Substitutions in a minibinder against FliW

The target is the flagellar assembly factor FliW from Thermotogae.

Target sequence: MVYKTKLGEIEISDESIFTFEKGIPGFEHLRKFALVFPQETFPIGWLLSLEDSEVGLPVVDPKLVRADYDPAVPSEDLEEIEAENQEALLFFCVLTIPPGKPEKTTINLRAPIILNQKKKKGIQTILENEDYQLRHLLSEEIERSKTVV

Starting binder sequence: MSYQEKLMEKLPEPARKRLEELMVKTGLGPNIVGELAFLIAFGVEELSRLILKKYLPDITDKELDDIIDMLKKLAKEALKMIDKAANGNQ

This is the structural model for those sequences.
């Protein structure tokens, strides 16, 4: 089905649509999002609101940036997305991309987006680990990492 | 044909075959090329060199240099597209 999104009018399959029953912090009224990975920005994906075409969040798999990323998801957030355990979940972290300075992009390791592919539900959680902050410079995180992606 | 595919076709055959071997060894197919370009775009090329040597320990300097030059072009384009998608044009 074709949707009007931040990336334009694109065809989105039902398999890429997730319901955020509580929305996302800052967009609590938006419930339906699609996750897409345009080749032009891969491995950066986009969590696109299907209800507000001005809303779309750039995201990336945190393990590409911090190979030892080990989030401990609070049990109430697992219950919210009907997850039996966190092993089957997808984790994506939101990027902040400064206008005209994409090389200064930061990643939010503290509040990952968690997707249950089976139930098609998502939530943005908040981690208690002090090593994970709201803004880590991608270049610094990647420089620190020596693991293969 | 994607920009990545166009760059792959321009790669000298020895380097292209090494990159295809990497795609098999990592199990990531073409996605590994985007991931290596991502590491160049936001890091330094030496990390991508280390990864290539890890999976392809007998890679020649010429093969490696040819792949890195291709990845740099891909990284520059990716940074432009990321900025445009996030901040500029629909």
């Amino acid at each position: 089905m074709v949707y009007k999104t931040k990336l334009g009018e694109i065809e989105i399959s039902d398999e890429s649509i997730f319901t955020f029953e509580k929305g996302i912090p800052g967009f609590e009224h938006l419930r339906k999002f699609a996750l897409v990975f345009p080749q032009e920005t891969f491995p950066i994906g986009w969590l696109l609101s299907l209800e507000d075409s001005e809303v779309g969040l750039p995201v990336v798999d945190p393990k590409l940036v911090r190979a030892d990323y080990d989030p401990a998801v609070p049990s109430e957030d697992l219950e919210e997305i009907e997850a039996e355990n966190q092993e089957a979940l997808l984790f994506f972290c939101v990027l902040t991309i400064p206008p005209g300075k994409p090389e200064k992009t930061t990643i939010n390791l503290r509040a990952p987006i968690i997707l249950n592919q089976k139930k098609k539900k998502g939530i943005q959680t908040i981690l208690e680990n002090e090593d994970y902050q709201l803004r880590h410079l991608l270049s610094e995180e990647i420089e620190r990492s020596k693991t293969v992606v | 044909m994607s920009y990545q595919e166009k760059l792959m076709e321009k790669l000298p055959e020895p380097a292209r075959k090494r990159l295809e071997e990497l795609m098999v060894k990592t199990g990531l197919g073409p996605n590994i090329v985007g991931e290596l370009a991502f590491l160049i775009a936001f890091g330094v090329e030496e990390l991508s060199r280390l990864i290539l040597k890890k999976y392809l320990p007998d890679i020649t300097d010429k093969e490696l240099d040819d792949i890195i030059d291709m990845l740099k072009k891909l990284a520059k384009e990716a940074l432009k597209m990321i900025d445009k998608a996030a901040n500029g044009n629909q």

All structures and binding outcomes here are computed predictions, and none has been measured.

Round 1 tests F42A in binder helix 3, where the phenylalanine rests against target E103, T105 and L138. The change greatly decreases the binder's predicted affinity for the target. Alanine reaches only L138, and binder D83 loses its contacts with target G100 and P102. The ring probably fills space that a methyl group cannot, steadying nearby contacts too. The starting design remains the baseline.

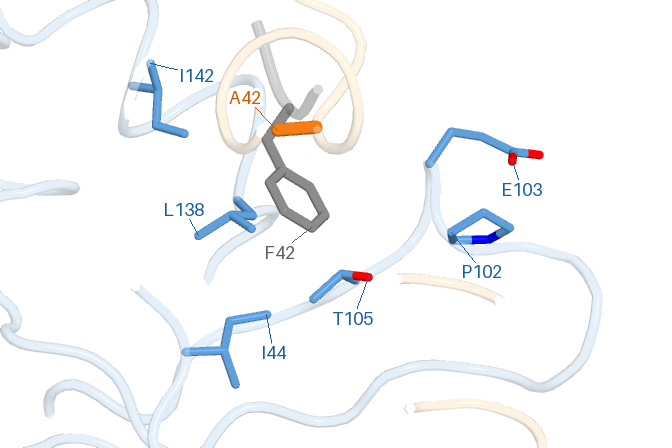
Binder F42A near target E103, T105 and L138, with the old side chain gray, the new one orange and target residues blue. Dashes in these pictures mark polar contacts in a single prediction; the description keeps to bonds found in a majority of the models.

Round 2 tests N31G in helix 3. The binder's asparagine lies against target F42. The variant's predicted affinity is maintained, and the baseline stays. Glycine only grazes that ring, and binder F38 loses its contact with target I142, so the asparagine side chain seems to contribute little.

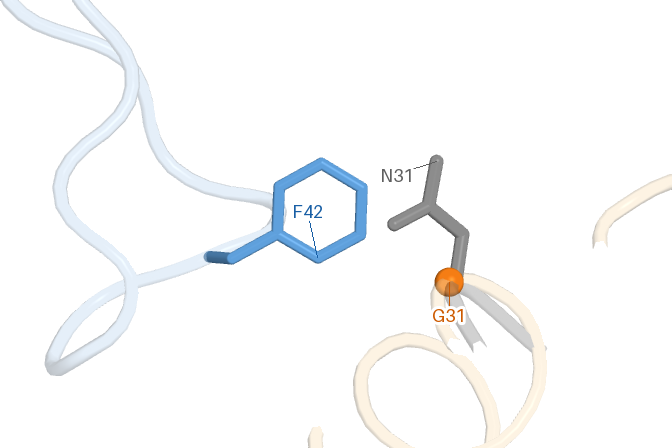
Binder N31G beside target F42.

Round 3 tests A85F in helix 5, where the alanine touches target W46. With A85F present, the binder's hold on the target is predicted to tighten. Phenylalanine keeps W46 and also reaches target L7, P38, E40 and T41. The larger side chain likely buries surface that alanine leaves uncovered. A85F enters the baseline.

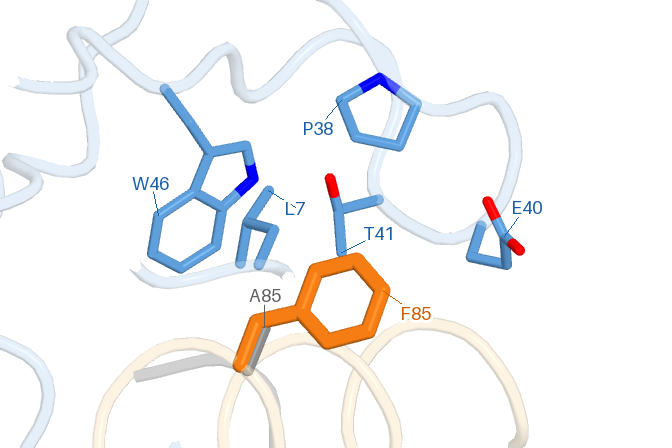
Binder A85F among target L7, P38, E40, T41 and W46.

Round 4 tests L47W in helix 4, replacing a leucine that contacts target K146. Relative to the baseline, modelled binding deteriorates sharply. Tryptophan keeps K146 and adds target V149, but binder S2, E35 and L39 lose their respective contacts with target Q39, L64 and I142, while binder L11 and L19 gain others. The bulky indole may fit only by shifting the binder on the target. L47 stays.

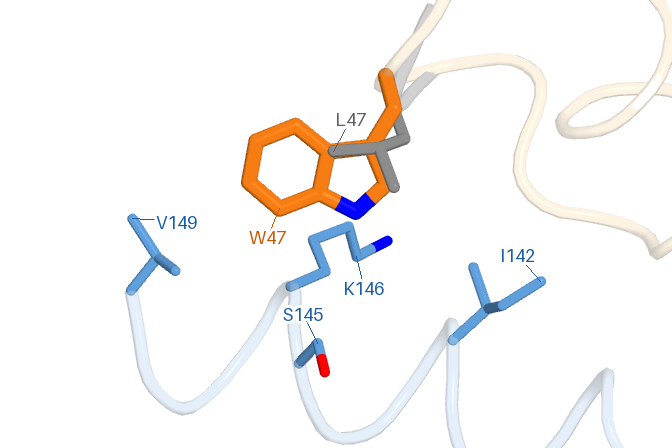
Binder L47W near target I142, S145, K146 and V149.

Round 5 tests L79E in helix 5, where the leucine sits against target P102. L79E is expected to weaken the complex substantially and is set aside. Glutamate still meets P102, but binder F38 loses target V65 and L138, and binder E35 loses target L64. Losing leucine's particular fit beside the proline may disturb the way helix 3 sits.

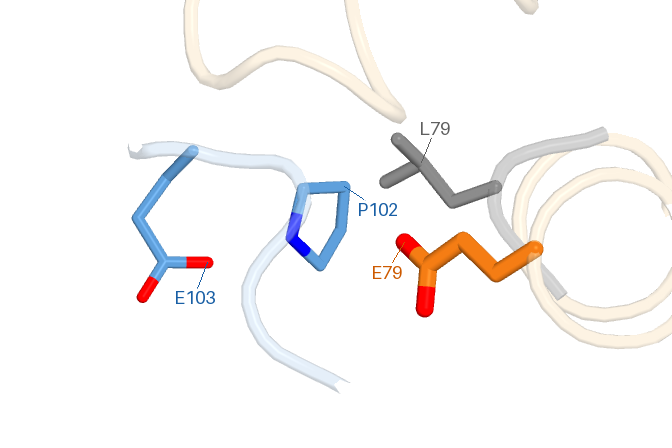
Binder L79E beside target P102 and E103.

Round 6 tests N87H in helix 5. The asparagine hydrogen-bonds to the backbone of target I97 and touches target P99. The variant is predicted to leave the binder about as able to bind as before. Histidine makes both contacts, which probably explains the tolerance. The baseline keeps N87.

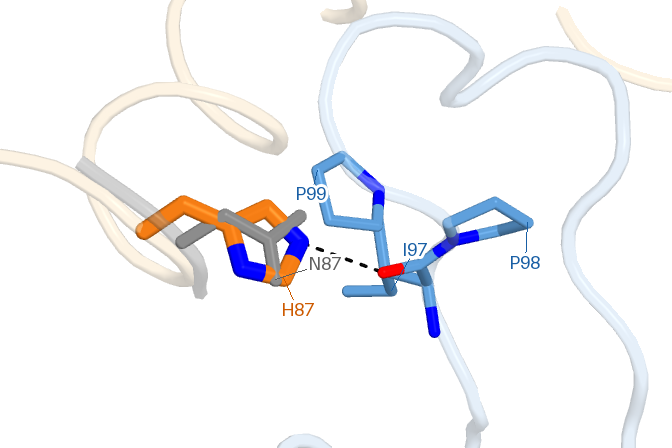
Binder N87H beside target I97, P98 and P99.

Round 7 tests F85E, replacing the ring that contacts target L7, P38, E40, T41 and W46. The change decreases the binder's computed affinity. Glutamate retains only L7 and W46, and binder A86 loses both its backbone hydrogen bond to target K6 and its contact with W46. A carboxylate likely covers this partly nonpolar patch poorly and may be repelled by target E40. F85 stays.

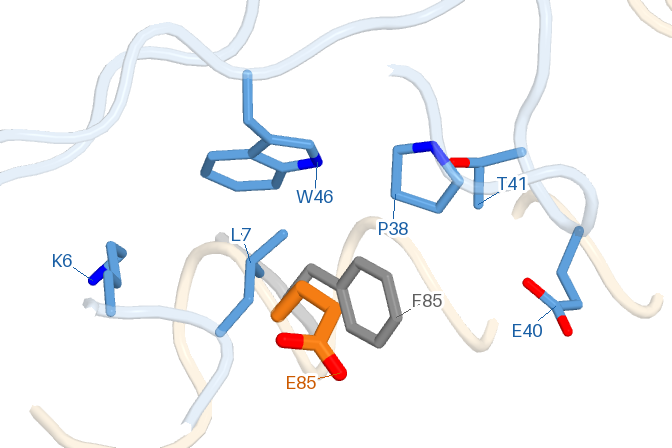
Binder F85E among target K6, L7, P38, E40, T41 and W46.

Round 8 tests F38I in helix 3, where the phenylalanine nestles among target P43, I44, V60, V65, L138 and I142. The variant's predicted affinity falls steeply. Isoleucine reaches only P43, and new contacts from binder F42 to target S139 and I142 do not compensate. Hydrophobicity alone appears insufficient, as this pocket seems to need the reach and breadth of the ring. F38 stays.

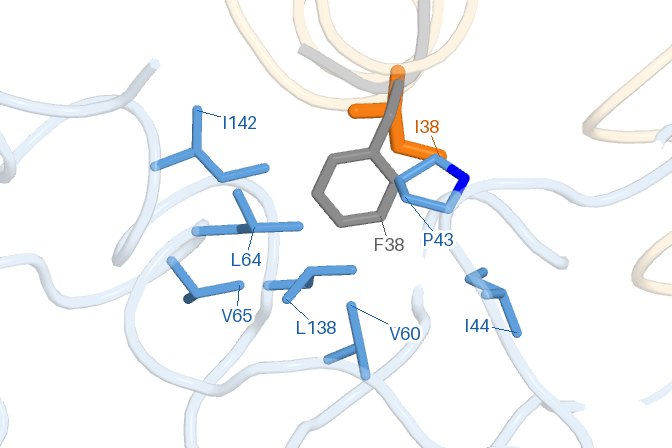
Binder F38I among target P43, I44, V60, V65, L138 and I142.

Round 9 tests L79I, returning to the leucine against target P102. With L79I present, the binder's hold is predicted to loosen markedly, so L79 stays. Isoleucine still touches P102, but binder S2, E35 and F42 lose target Q39, L64 and E103, respectively. Since both glutamate and a nonpolar isomer fare badly, leucine's shape probably matters. Branching next to the backbone may also suit the helix less well.

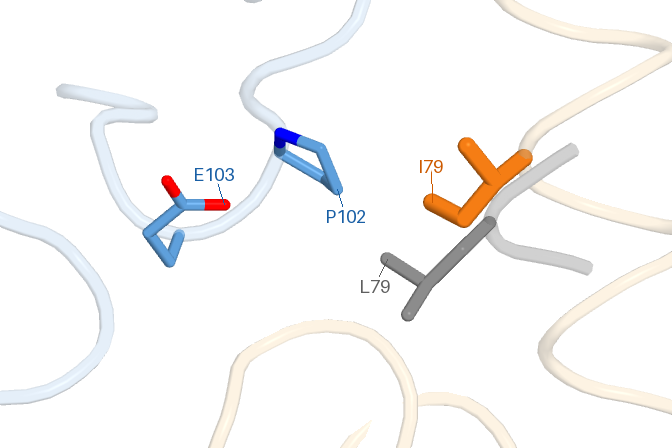
Binder L79I beside target P102 and E103.

Round 10 tests A78K in helix 5, where the alanine only brushes target E40. Relative to the baseline, modelled binding improves. Lysine forms hydrogen bonds to the backbone of target Q39 and F42. Its length likely brings the amino group to loop carbonyls beyond alanine's reach, and its positive charge may suit the nearby E40. A78K joins A85F in the baseline.

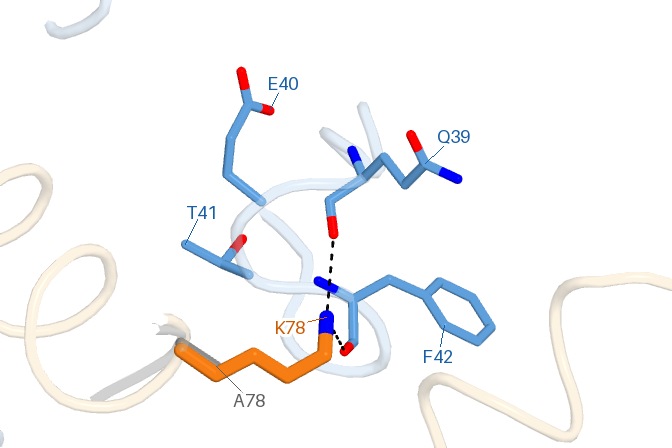
Binder A78K beside target Q39, E40, T41 and F42.

Round 11 tests N87H on the updated baseline, where the asparagine still bonds to the backbone of target I97 and contacts target P99. N87H is expected to leave the strength of the complex essentially unchanged. Histidine preserves both interactions and adds target P98, a contact that is apparently worth little. The substitution is not carried forward.

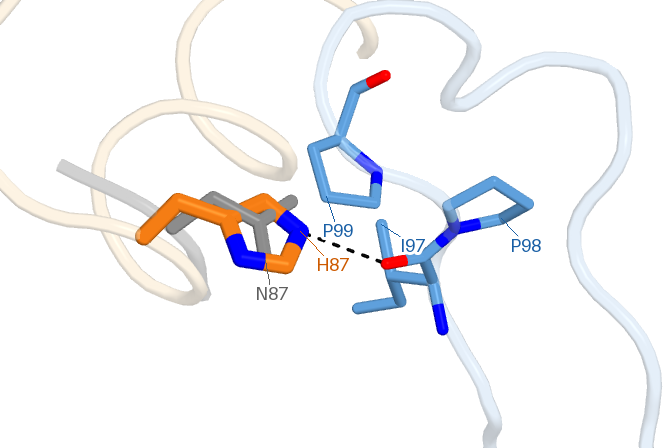
Binder N87H with target I97, P98 and P99.

Round 12 tests N87Y at the same asparagine beside target I97 and P99. The variant is predicted to leave the binder just about as able to bind, and N87 stays. The backbone hydrogen bond and the P99 contact survive, and tyrosine leans on I97 while binder A86 loses it. All three residues seen here keep that bond, which may be why they perform alike.

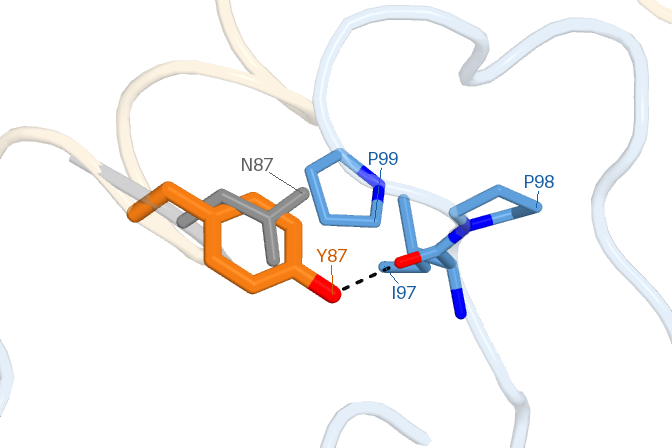
Binder N87Y beside target I97, P98 and P99.

Round 13 tests V44S in the binder loop between helices 3 and 4, where valine lightly touches target E143 and K146. The change decreases the binder's predicted affinity. Serine makes similarly faint contacts, and the distant backbone hydrogen bond from binder A86 to target K6 disappears. The local contacts do not explain the decline, though valine's nonpolar bulk may help position the loop. V44 stays.

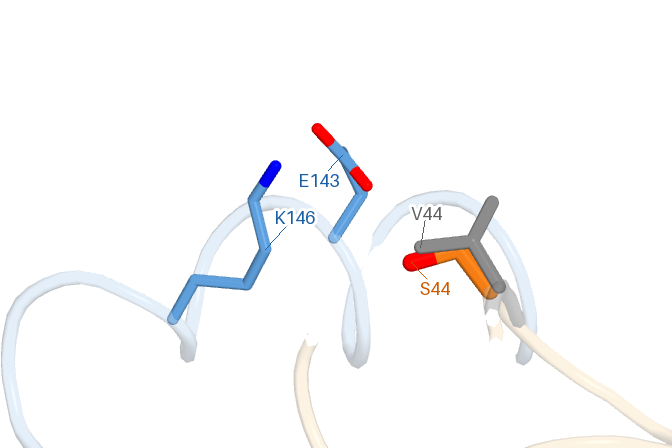
Binder V44S near target E143 and K146.

Round 14 tests L39Y in helix 3, where the leucine contacts target I142. The variant's computed affinity increases. Tyrosine has the same partner, and the added contacts lie elsewhere: binder F42 meets target S139, and binder V44 and L50 settle against target K146, although binder E35 loses target P43. The ring may help indirectly, by seating the binder better along this target helix. L39Y enters the baseline.

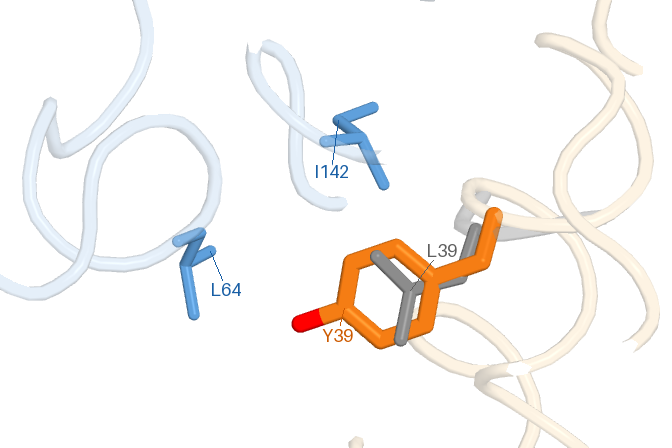
Binder L39Y near target L64 and I142.

Round 15 tests V44N. In the current baseline, this loop valine rests against target I142, E143 and K146. With V44N present, the binder's hold is expected to loosen considerably. Asparagine touches I142 and hydrogen-bonds to its backbone but gives up the other two partners, and binder F42 and L47 lose target S139 and K146, respectively. Taken with serine, this suggests that a compact nonpolar side chain is worth more here than an added hydrogen bond. V44 stays.

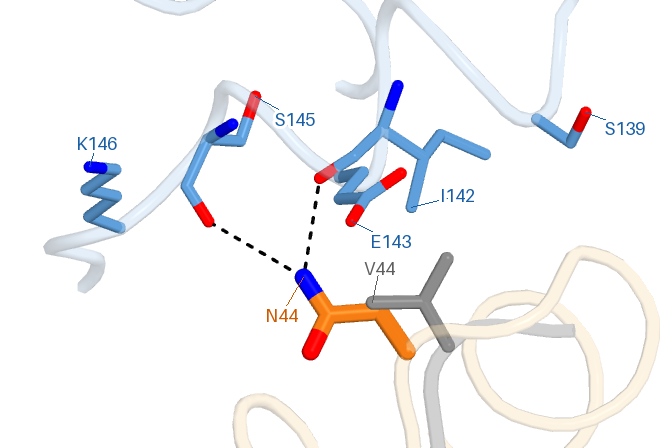
Binder V44N near target S139, I142, E143 and K146.

Round 16 tests I82W in helix 5, where the isoleucine contacts target T41, I44 and I97. Relative to the baseline, modelled binding persists largely unchanged. Tryptophan keeps T41 and I44 and bonds to the T41 backbone, but loses I97, while binder F85 loses target E40. Gains and losses across the interface plausibly cancel. I82 stays.

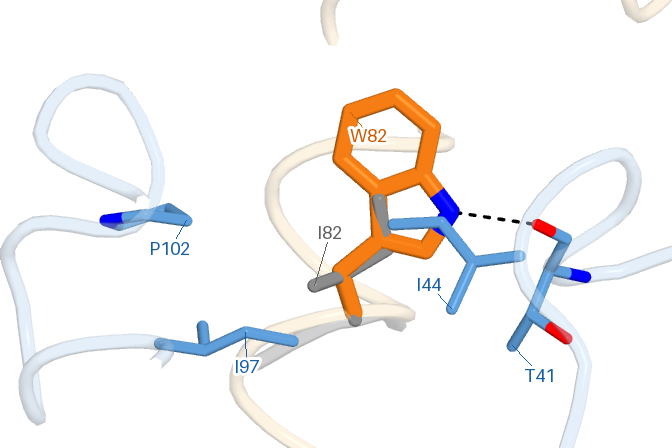
Binder I82W among target T41, I44, I97 and P102.

Round 17 tests I82M at the same isoleucine between target T41, I44 and I97. I82M is expected to weaken the complex greatly and is set aside. Methionine keeps all three partners, so the local contacts do not account for the result. Farther away, binder S2, L50 and I51 lose target Q39, K146 and V149, respectively. A more flexible side chain may fix the binder's position less firmly.

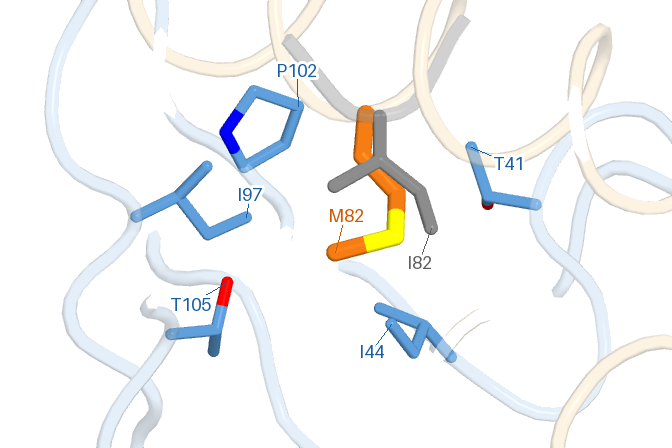
Binder I82M among target T41, I44, I97, P102 and T105.

Round 18 tests N89W in the binder's C-terminal tail, where the asparagine has no lasting contact with the target. The variant is predicted to leave the binder about equally able to bind. Tryptophan finds no consistent partner either, probably because the position lies outside the interface. N89 stays.

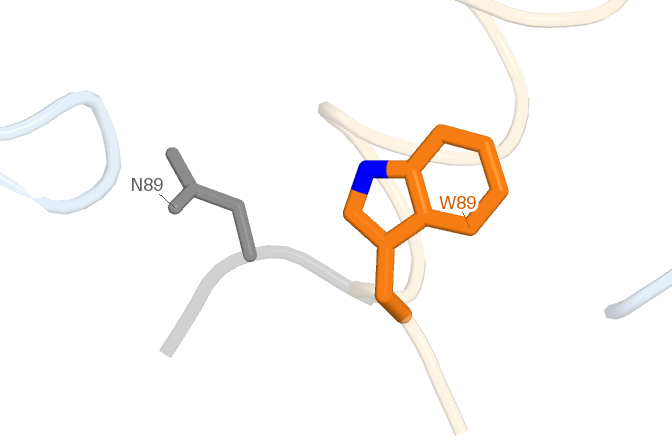
Binder N89W, with the old binder overlaid on the new pose and no target residue close enough to draw.

Round 19 tests I82V, shortening the isoleucine that touches target T41, I44 and I97. The change does not appreciably alter the binder's predicted affinity. Valine holds all three contacts, likely because it shares isoleucine's branched, conformationally restricted shape. The baseline keeps I82.

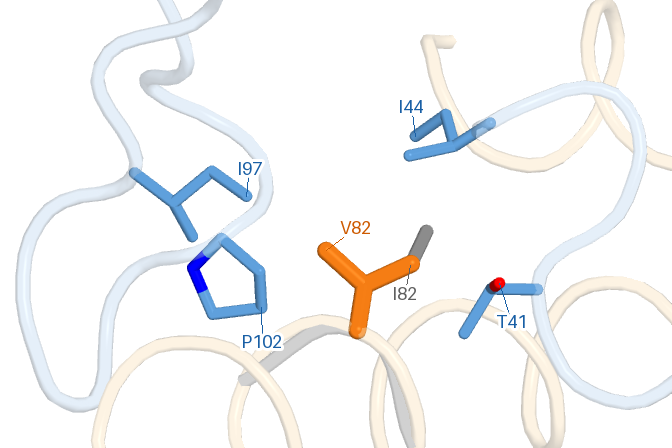
Binder I82V among target T41, I44, I97 and P102.

The best design overall carries L39Y, A78K and A85F. Its predicted binding is far better than that of the starting design, and its interface is modelled with confidence.

Final binder sequence: MSYQEKLMEKLPEPARKRLEELMVKTGLGPNIVGELAFYIAFGVEELSRLILKKYLPDITDKELDDIIDMLKKLAKEKLKMIDKFANGNQ

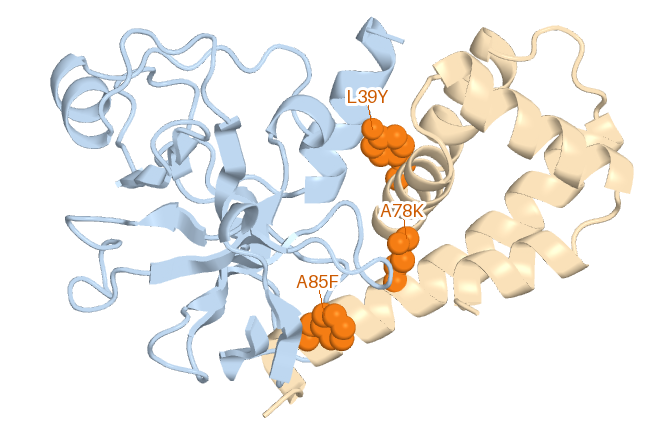
The whole final complex, with the target pale blue, the binder pale orange and the side chains changed by L39Y, A78K and A85F as orange spheres.

The predictions favor a binder that grips FliW mainly through helices 3 and 5. On helix 3 they favor aromatic side chains: binder F38 in the hydrophobic pocket around target P43, I44, V65, L138 and I142, binder F42 against target E103, T105 and L138, and binder Y39 beside target I142. In the loop that follows, a small nonpolar valine at binder position 44 suits the target surface near E143 and K146.

On helix 5 they favor a lysine at 78 that reaches the backbone of target Q39 and F42, a leucine at 79 against target P102, and a phenylalanine at 85 covering the patch around target L7 and W46. Binder position 82 accepts isoleucine, valine or tryptophan, and the substitutions tried at binder positions 31, 87 and 89 make little difference.

For predicted affinity, the binder changes to avoid are smaller aliphatic residues at 38 or 42, polar residues at 44, tryptophan at 47, glutamate or isoleucine at 79, methionine at 82 and glutamate at 85. Several of these keep or add local contacts while others are lost farther away, so a side chain is best judged by its effect on the whole interface.